Substitutions in a minibinder against the carbon-monoxide dehydrogenase small subunit

The target is the small subunit of a bacterial carbon-monoxide dehydrogenase.

Target sequence: MVREIEFTLNGYHQKITVKPSEKLLDVLRDRLGITSAKYGCGKGECGACTVNLDGKTVRSCLMYAVEADGSVIETLEGFQRLGKKEIQEIYQKHNAFQCGFCAPGFIMSTDELLSQNPDPDEEEIKEALAGNLCRCTGYKNIFSAVKEMVEKRKGRES

Starting binder sequence: QSVEEILKEIDNIYLKFKNGKISKDEFLNQIMEVIQKIRNQPYSQKERRKIREHIRKKSRLVQ

In silico complex, binder last:
């Protein structure tokens, strides 16, 4: 049985028909053209599928699409229009990601962290990113990038 | 319909699944009916978040 759902995706209204068992990740990728959110482990352990739903990160591979009805979804594809390119730019500056597979998930988790805690210490950074795995690079460059983001935000507030 | 009544309805749907009375697809169909029913109700954003979080909690147990 199929049902119509609707939500906002990256600022655009979407109406789609889904089966009850369809996962949000599959709908975003296969029906709506989102490529930044990736299928990784399918168990919520790697974070490659991380997107923002109503201001919080979620594992879209574990969420049924019907649960997203009436929500506001943001993915990396929408970040330029939202004025959030700095996170990606600083990660690139620090060579934090080599293949780009894990980068979108880390960017989404970093956005949530800094929106909720503008001055995280190293342990808070590690905890916020613990749900994101990267095989392509060391976490040292990821941490150095996040620390620069924090320092730049402090300079703007001062 | 109060938020507490909606939460109980969700719990009852989950119990039917847990007790083998409905399938996963039937669980998800009934959850979708709840989501669509509340769409036009005058719930606050805080109340809508509470309902959505409750749905998510039960849906994770169904996987």
């Amino acid at each position: 049985m199929v049902r119509e759902i609707e939500f906002t995706l990256n600022g655009y209204h979407q109406k789609i028909t889904v089966k009850p068992s369809e996962k949000l990740l599959d709908v975003l990728r296969d029906r709506l053209g989102i490529t930044s959110a990736k299928y990784g482990c399918g168990k919520g352990e790697c974070g490659a599928c991380t997107v923002n739903l109503d201001g919080k990160t979620v594992r879209s591979c574990l969420m049924y699409a019907v649960e997203a009805d009436g929500s506001v979804i943001e993915t990396l594809e929408g970040f330029q229009r939202l004025g959030k390119k700095e996170i990606q730019e600083i990660y690139q500056k620090h060579n934090a990601f080599q293949c780009g597979f894990c980068a979108p998930g880390f960017i989404m988790s970093t956005d949530e962290l800094l929106s909720q805690n503008p001055d995280p210490d190293e342990e808070e950074i590690k905890e916020a990113l613990a749900g994101n795995l990267c095989r392509c690079t060391g976490y040292k460059n990821i941490f150095s990038a996040v620390k620069e983001m924090v320092e730049k935000r402090k300079g703007r507030e001062s | 319909q109060s938020v507490e009544e909606i939460l109980k309805e969700i719990d009852n749907i989950y119990l039917k699944f847990k007790n083998g009375k409905i399938s996963k697809d039937e669980f998800l169909n009934q959850i979708m009916e709840v989501i669509q029913k509340i769409r036009n109700q005058p719930y606050s954003q805080k109340e809508r978040r509470k309902i959505r979080e409750h749905i998510r909690k039960k849906s994770r147990l169904v996987q």

Every structure and effect on binding reported here comes from computation rather than experiment.

1. The starting binder is the first template. I35R replaces its helix 2 residue Ile35, which rests against the target's Asp69. The design is less likely to bind, by the model, and the substitution is dropped. No reliable pose emerges, but a nearby acid is apparently not enough to make arginine suit this position.

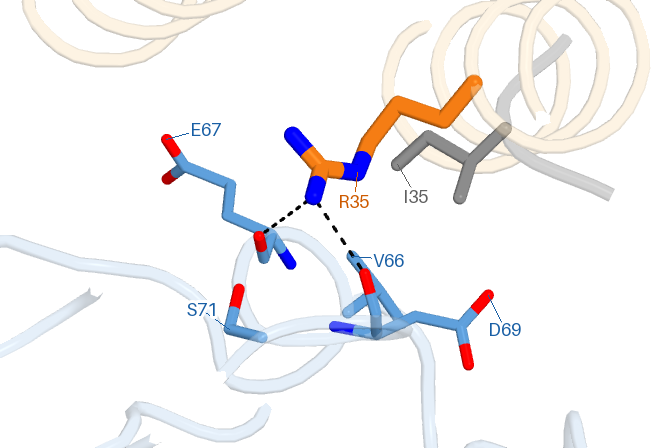
I35R near target Val66, Glu67, Asp69 and Ser71, with the old side chain in gray, the new one in orange and target residues in blue. In every panel, a dashed line is a polar contact in that particular model; the text counts only contacts that most of the models share.

2. D25Y and E33K alter two acidic residues in helix 2: Asp25 grazes target Pro20 and Ser21, and Glu33 forms a salt bridge with target Arg3. The result is a predicted loss, so the template stands. The binder's placement is uncertain. Lys33 might repel the target's arginine, although the tyrosine could also be responsible.

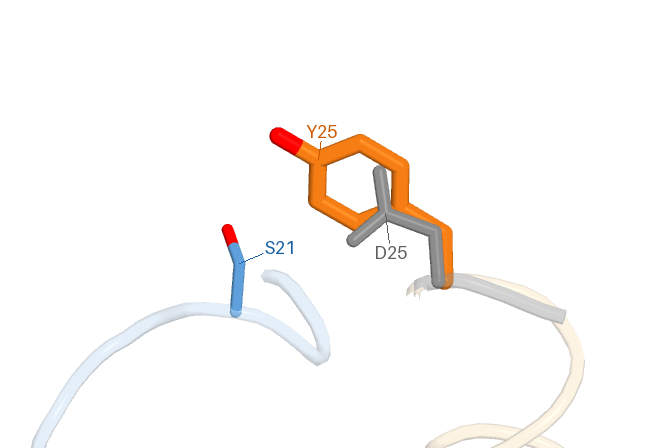
D25Y beside target Ser21.

3. L28F enlarges Leu28, a helix 2 residue that lies against target Pro20 and Tyr64. The modelled interaction gets much weaker, and leucine stays. The model cannot place this design with confidence. Since both side chains are hydrophobic, the likely difficulty is fitting a larger, rigid ring against the target's two rings.

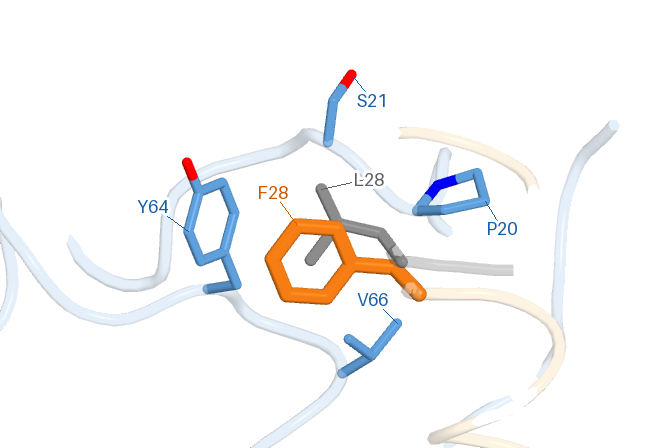
L28F among target Pro20, Ser21, Tyr64 and Val66.

4. In helix 3, R56K exchanges Arg56, which contacts target Met63, for another basic residue. Predicted binding is essentially unchanged, and the template keeps arginine. Lys56 only brushes target Met63 and Glu67, while binder Ile35 gains contact with Glu67 and binder Arg52 hydrogen-bonds to its backbone. These additions may offset the looser packing.

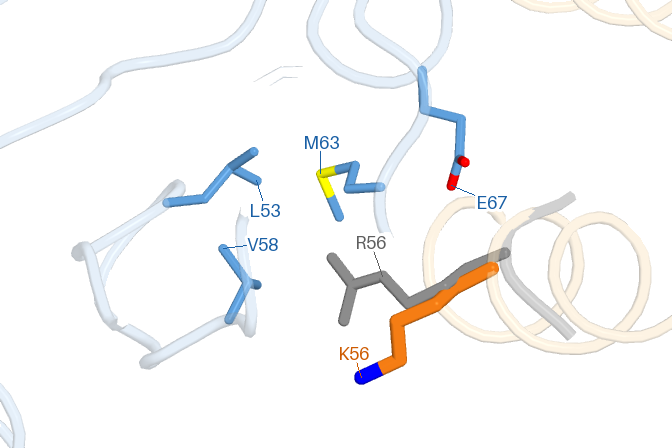
R56K with target Leu53, Val58, Met63 and Glu67.

5. Q63H changes the binder's final loop residue, Gln63, which hydrogen-bonds to the backbone of target Leu62 and lies against Leu62 and Tyr64. The substitution is expected to hurt and is not kept. His63 touches target Lys23 and Leu62 but lacks the hydrogen bond and the Tyr64 contact. Glutamine's flexible amide probably reaches the backbone more easily than a ring does.

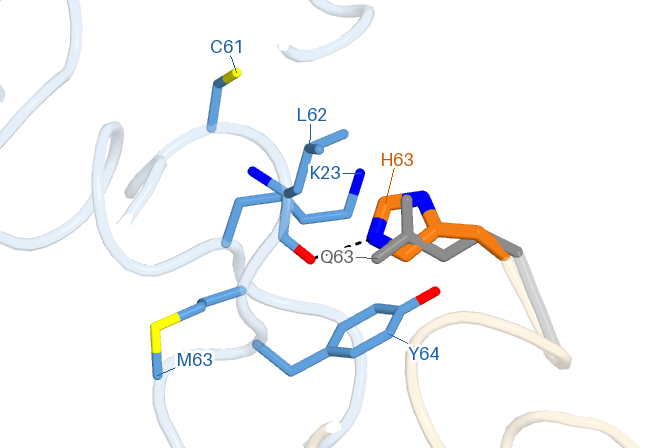
Q63H near target Lys23, Leu62, Met63 and Tyr64.

6. This design combines I35K, R39F and S59R. In helix 2, Ile35 touches target Asp69, and Arg39 forms salt bridges with target Glu6 and Asp69; in helix 3, Ser59 contacts target Tyr64 and Glu67. A large predicted loss follows, and all three are discarded. There is no dependable pose to inspect. Phenylalanine cannot maintain the salt bridges, which is a plausible cost, but the three effects cannot be separated.

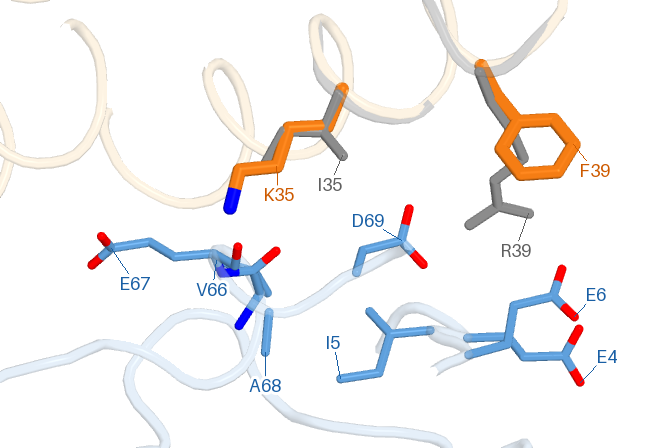
R39F and I35K, laid onto the template's pose, near target Glu6, Val66, Glu67 and Asp69.

7. L28I is paired with R52E. Binder Leu28 sits against target Pro20 and Tyr64, while Arg52 in helix 3 makes a salt bridge with target Asp54 and a hydrogen bond to the backbone of target Gly70. By the model, the design is far less likely to bind, leaving the template as it is. The bound arrangement is unresolved. Glu52 may repel the target's acids, and isoleucine, branching closer to the backbone, may pack less well than leucine.

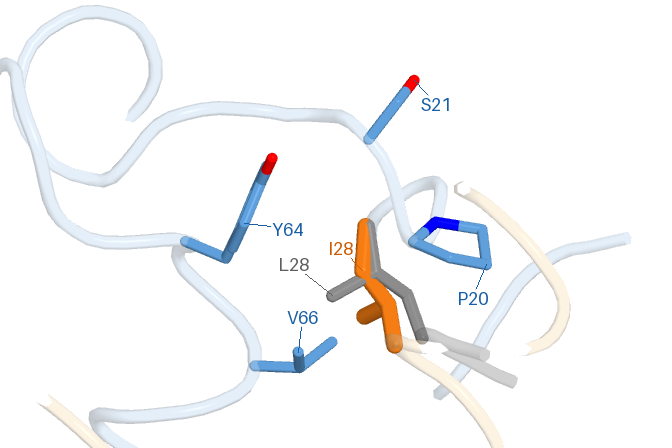
L28I with target Pro20, Ser21, Tyr64 and Val66.

8. N29L replaces Asn29 in helix 2, which touches target Pro20, and S59T replaces Ser59 in helix 3, which touches target Tyr64 and Glu67. The modelled interaction gets much stronger, and this design becomes the template. Leu29 contacts target Met1 as well as Pro20, and Thr59 keeps serine's contacts while adding a hydrogen bond to Glu67. Elsewhere, binder Lys24 gains a hydrogen bond to target Tyr64 and binder Arg52 gains one to the backbone of target Glu67, although binder Glu33 loses its salt bridge to target Arg3. Broader nonpolar packing and a better positioned hydroxyl may both contribute, but neither substitution is tested alone.

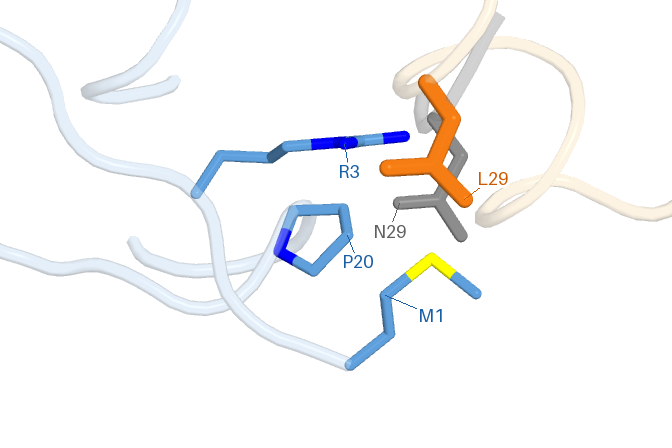
N29L near target Met1, Arg3 and Pro20.

9. L28K introduces a charge at binder Leu28, which contacts target Pro20 and Tyr64. It is expected to hurt considerably and is set aside. The model settles on no trustworthy complex. Pressing an ammonium group against this largely nonpolar patch probably strips it of water without offering a compensating partner.

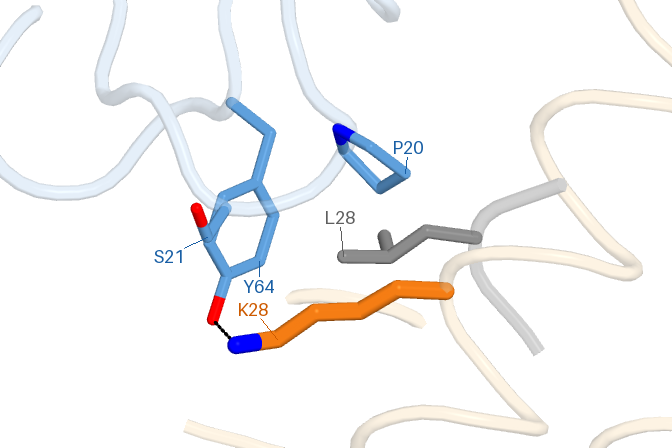
L28K beside target Pro20, Ser21 and Tyr64.

10. K24L replaces Lys24 in helix 2, which lies along target Tyr64 and hydrogen-bonds to it. This gives a predicted gain, and Leu24 joins the template. The new residue makes only slight contact with Tyr64. Binder Leu28 now also meets target Ser21, while binder Leu29 leaves target Met1. A small adjustment in how the helix sits may be involved, but the contacts do not clearly explain the gain.

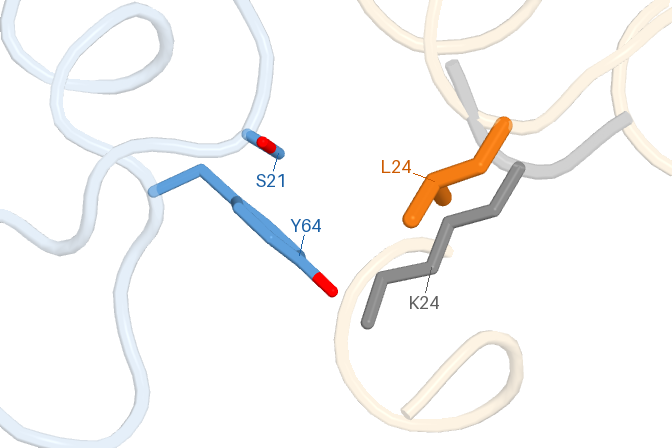
K24L with target Ser21 and Tyr64.

11. L24F and D25N change neighbours in helix 2: Leu24 grazes target Tyr64, and Asp25 rests on target Pro20. The predicted loss is large, and neither is retained. Phe24 packs against Tyr64, whereas Asn25 has no persistent target contact. Binder Leu29, Arg49 and Ile55 gain contacts with target Met1, Lys56 and Glu67, respectively, and binder Met32 loses target Ile5. The ring may shift the binder unfavorably, or the aspartate may matter in itself. In either case, new contacts do not guarantee a better design.

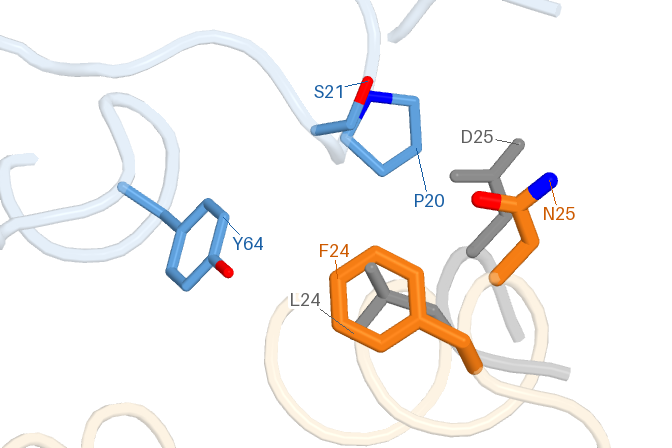
L24F and D25N near target Pro20, Ser21 and Tyr64.

12. T59K replaces binder Thr59, which nestles against target Tyr64 and Glu67 and hydrogen-bonds to the latter. The modelled interaction weakens sharply, so threonine remains. No reliable pose is available. Although lysine could in principle pair with the glutamate, the site seems to favor a short side chain such as serine or threonine.

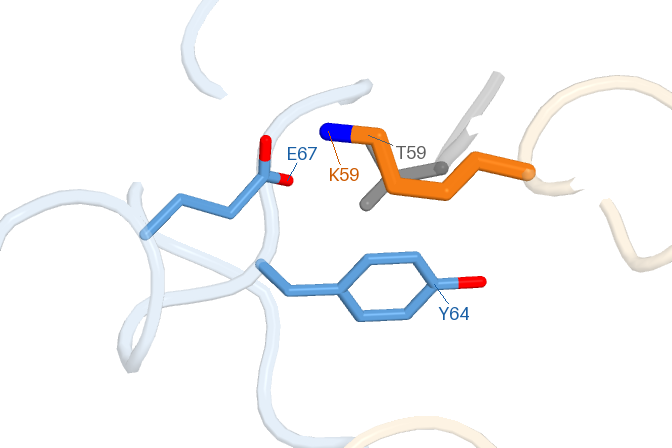
T59K beside target Tyr64 and Glu67.

13. L28F and I35F put two aromatic rings on helix 2. In the template, Leu28 contacts target Pro20, Ser21, Tyr64 and Val66, and Ile35 contacts target Glu67 and Asp69. The design is much less likely to bind, by the model, and is not carried forward. Its position on the target is uncertain. L28F alone causes a large predicted loss in design 3, so this result says little about Phe35.

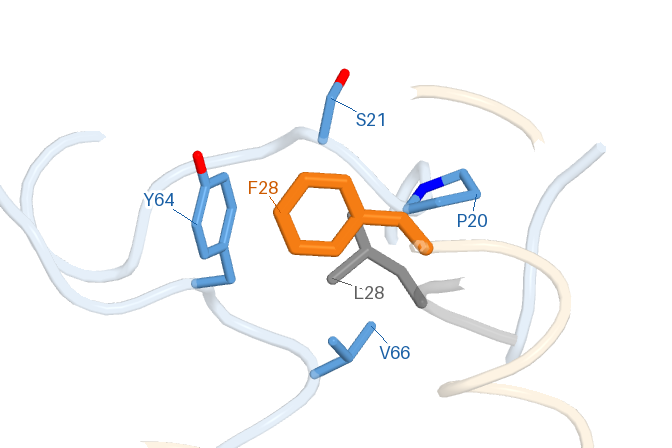
L28F surrounded by target Pro20, Ser21, Tyr64 and Val66.

14. Here L28F accompanies R52Q. Binder Leu28 occupies the same patch around target Pro20 and Tyr64, and binder Arg52 hydrogen-bonds to the backbone of target Glu67 and Asp69. The pair brings a large predicted loss, and the template is unchanged. The model again finds no convincing placement. Crowding by Phe28 could be sufficient explanation, leaving the effect of Gln52 unknown.

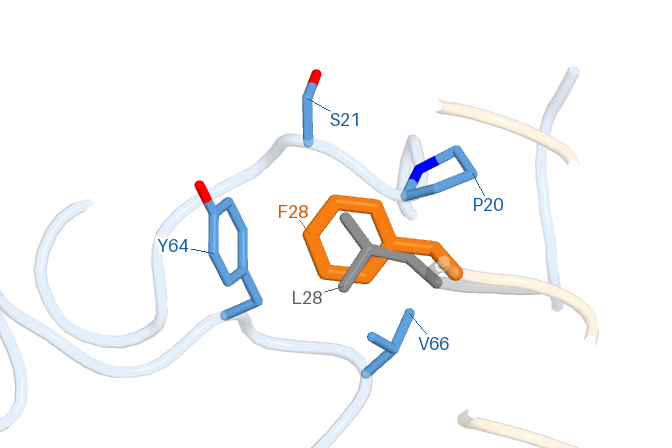
L28F and the neighbouring target residues Pro20, Ser21, Tyr64 and Val66.

15. R49D, R52V and R56G remove three arginines from helix 3. Arg49 lies near the like charge of target Lys56, Arg52 hydrogen-bonds to the backbone of target Glu67 and Asp69, and Arg56 skims target Leu53, Val58, Met63 and Glu67. The design is about as likely to bind, by the model, and is not adopted. Asp49 forms a salt bridge with target Lys56, Val52 makes no lasting contact, and Gly56 scarcely reaches target Glu67. Binder Leu29 and Gln63 gain packing with target Met1 and Lys23, respectively. Binder Arg39 adds a hydrogen bond to the backbone of target Asp69, which binder Ile35 no longer touches. Turning a repulsion into an attraction may balance what is lost.

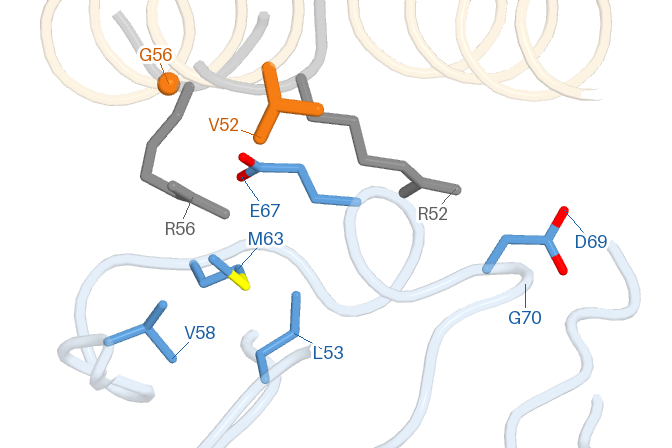
R52V and R56G near target Met63, Glu67, Asp69 and Gly70.

16. K21L, M32L and H54Q are made together. Met32 in helix 2 lies against target Arg3, Ile5 and Val66, while binder Lys21, in a loop, and His54, in helix 3, have no stable target contact. The combination is expected to help, and all three enter the template. Leu32 retains methionine's partners and adds target Asp69; Leu21 and Gln54 still do not engage the target. A better fit at position 32 is the most direct interpretation, although the other two could act through the binder's fold.

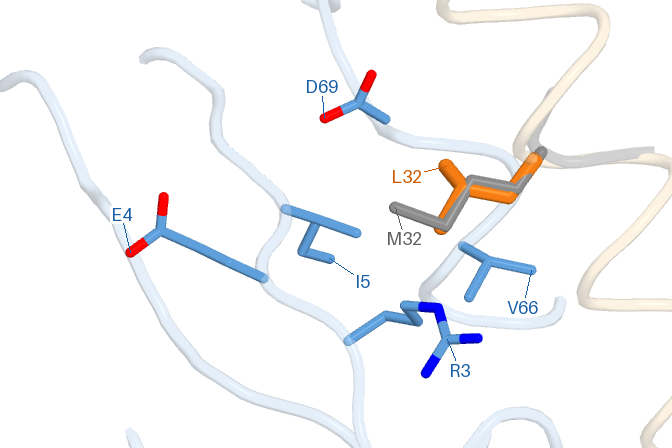
M32L among target Arg3, Ile5, Val66 and Asp69.

17. L29F enlarges Leu29 in helix 2, which contacts target Arg3 and Pro20. The modelled interaction stays about the same, and the template keeps leucine. Phe29 holds those contacts and extends to target Met1 and Val2, while binder Gln63 loses a hydrogen bond to target Lys23. This position appears to have room for a ring without gaining from it.

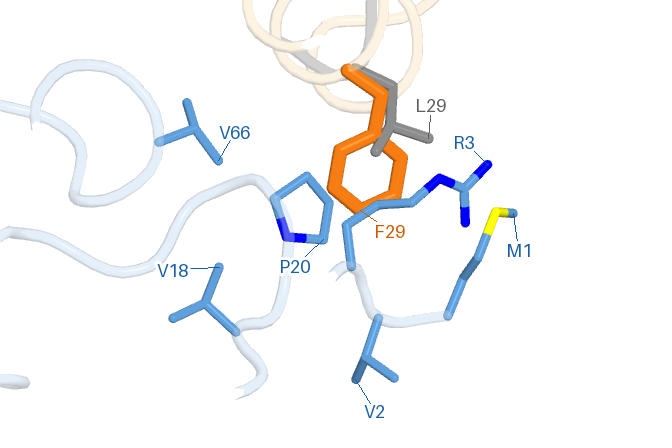
L29F with target Met1, Val2, Arg3 and Pro20.

The best design overall is design 16, which carries K21L, K24L, N29L, M32L, H54Q and S59T. By the model, it is far more likely to bind than the starting binder, and its interface is predicted with confidence.

Final binder sequence: QSVEEILKEIDNIYLKFKNGLISLDEFLLQILEVIQKIRNQPYSQKERRKIREQIRKKTRLVQ

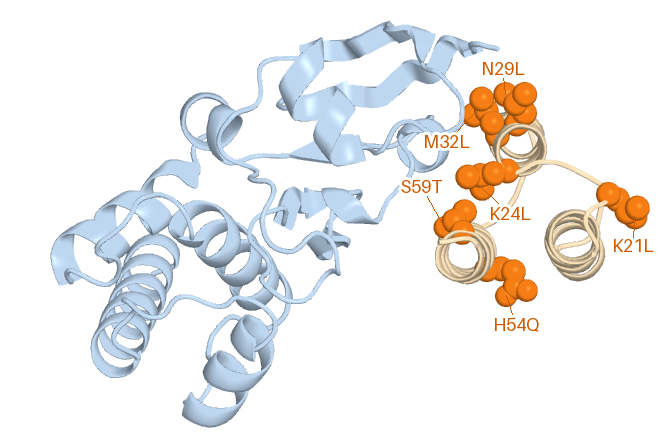
The final complex, with the target in pale blue, the binder in pale orange and side chains that differ from the start as orange spheres.

Against this target, the predictions favor an aliphatic face on binder helix 2. Leu28 sits against target Pro20, Ser21, Tyr64 and Val66, and either phenylalanine or lysine in its place brings a large predicted loss. Binder Leu29 and Leu32 extend the packing toward target Arg3 and Ile5, with a ring tolerated at position 29. Binder Ile35 lies against target Glu67 and Asp69, and leucine is preferred to lysine at position 24 despite little direct contact.

Around that face, the favored design supplies polar partners. Binder Arg39 pairs with target Glu6 and Asp69, and binder Arg56 with target Glu67. The compact Thr59 of the binder hydrogen-bonds to that same glutamate, while its Arg52 and Gln63 bond to the target's backbone. Glutamine is preferred to histidine at position 63, whereas Arg52 and Arg56 appear replaceable, at least together with R49D.

The predictions argue against aromatic bulk or positive charge at binder position 28, and against long basic side chains at positions 35 and 59, even though target acids lie close by. At these sites, fit appears to matter more than added size or opposite charge.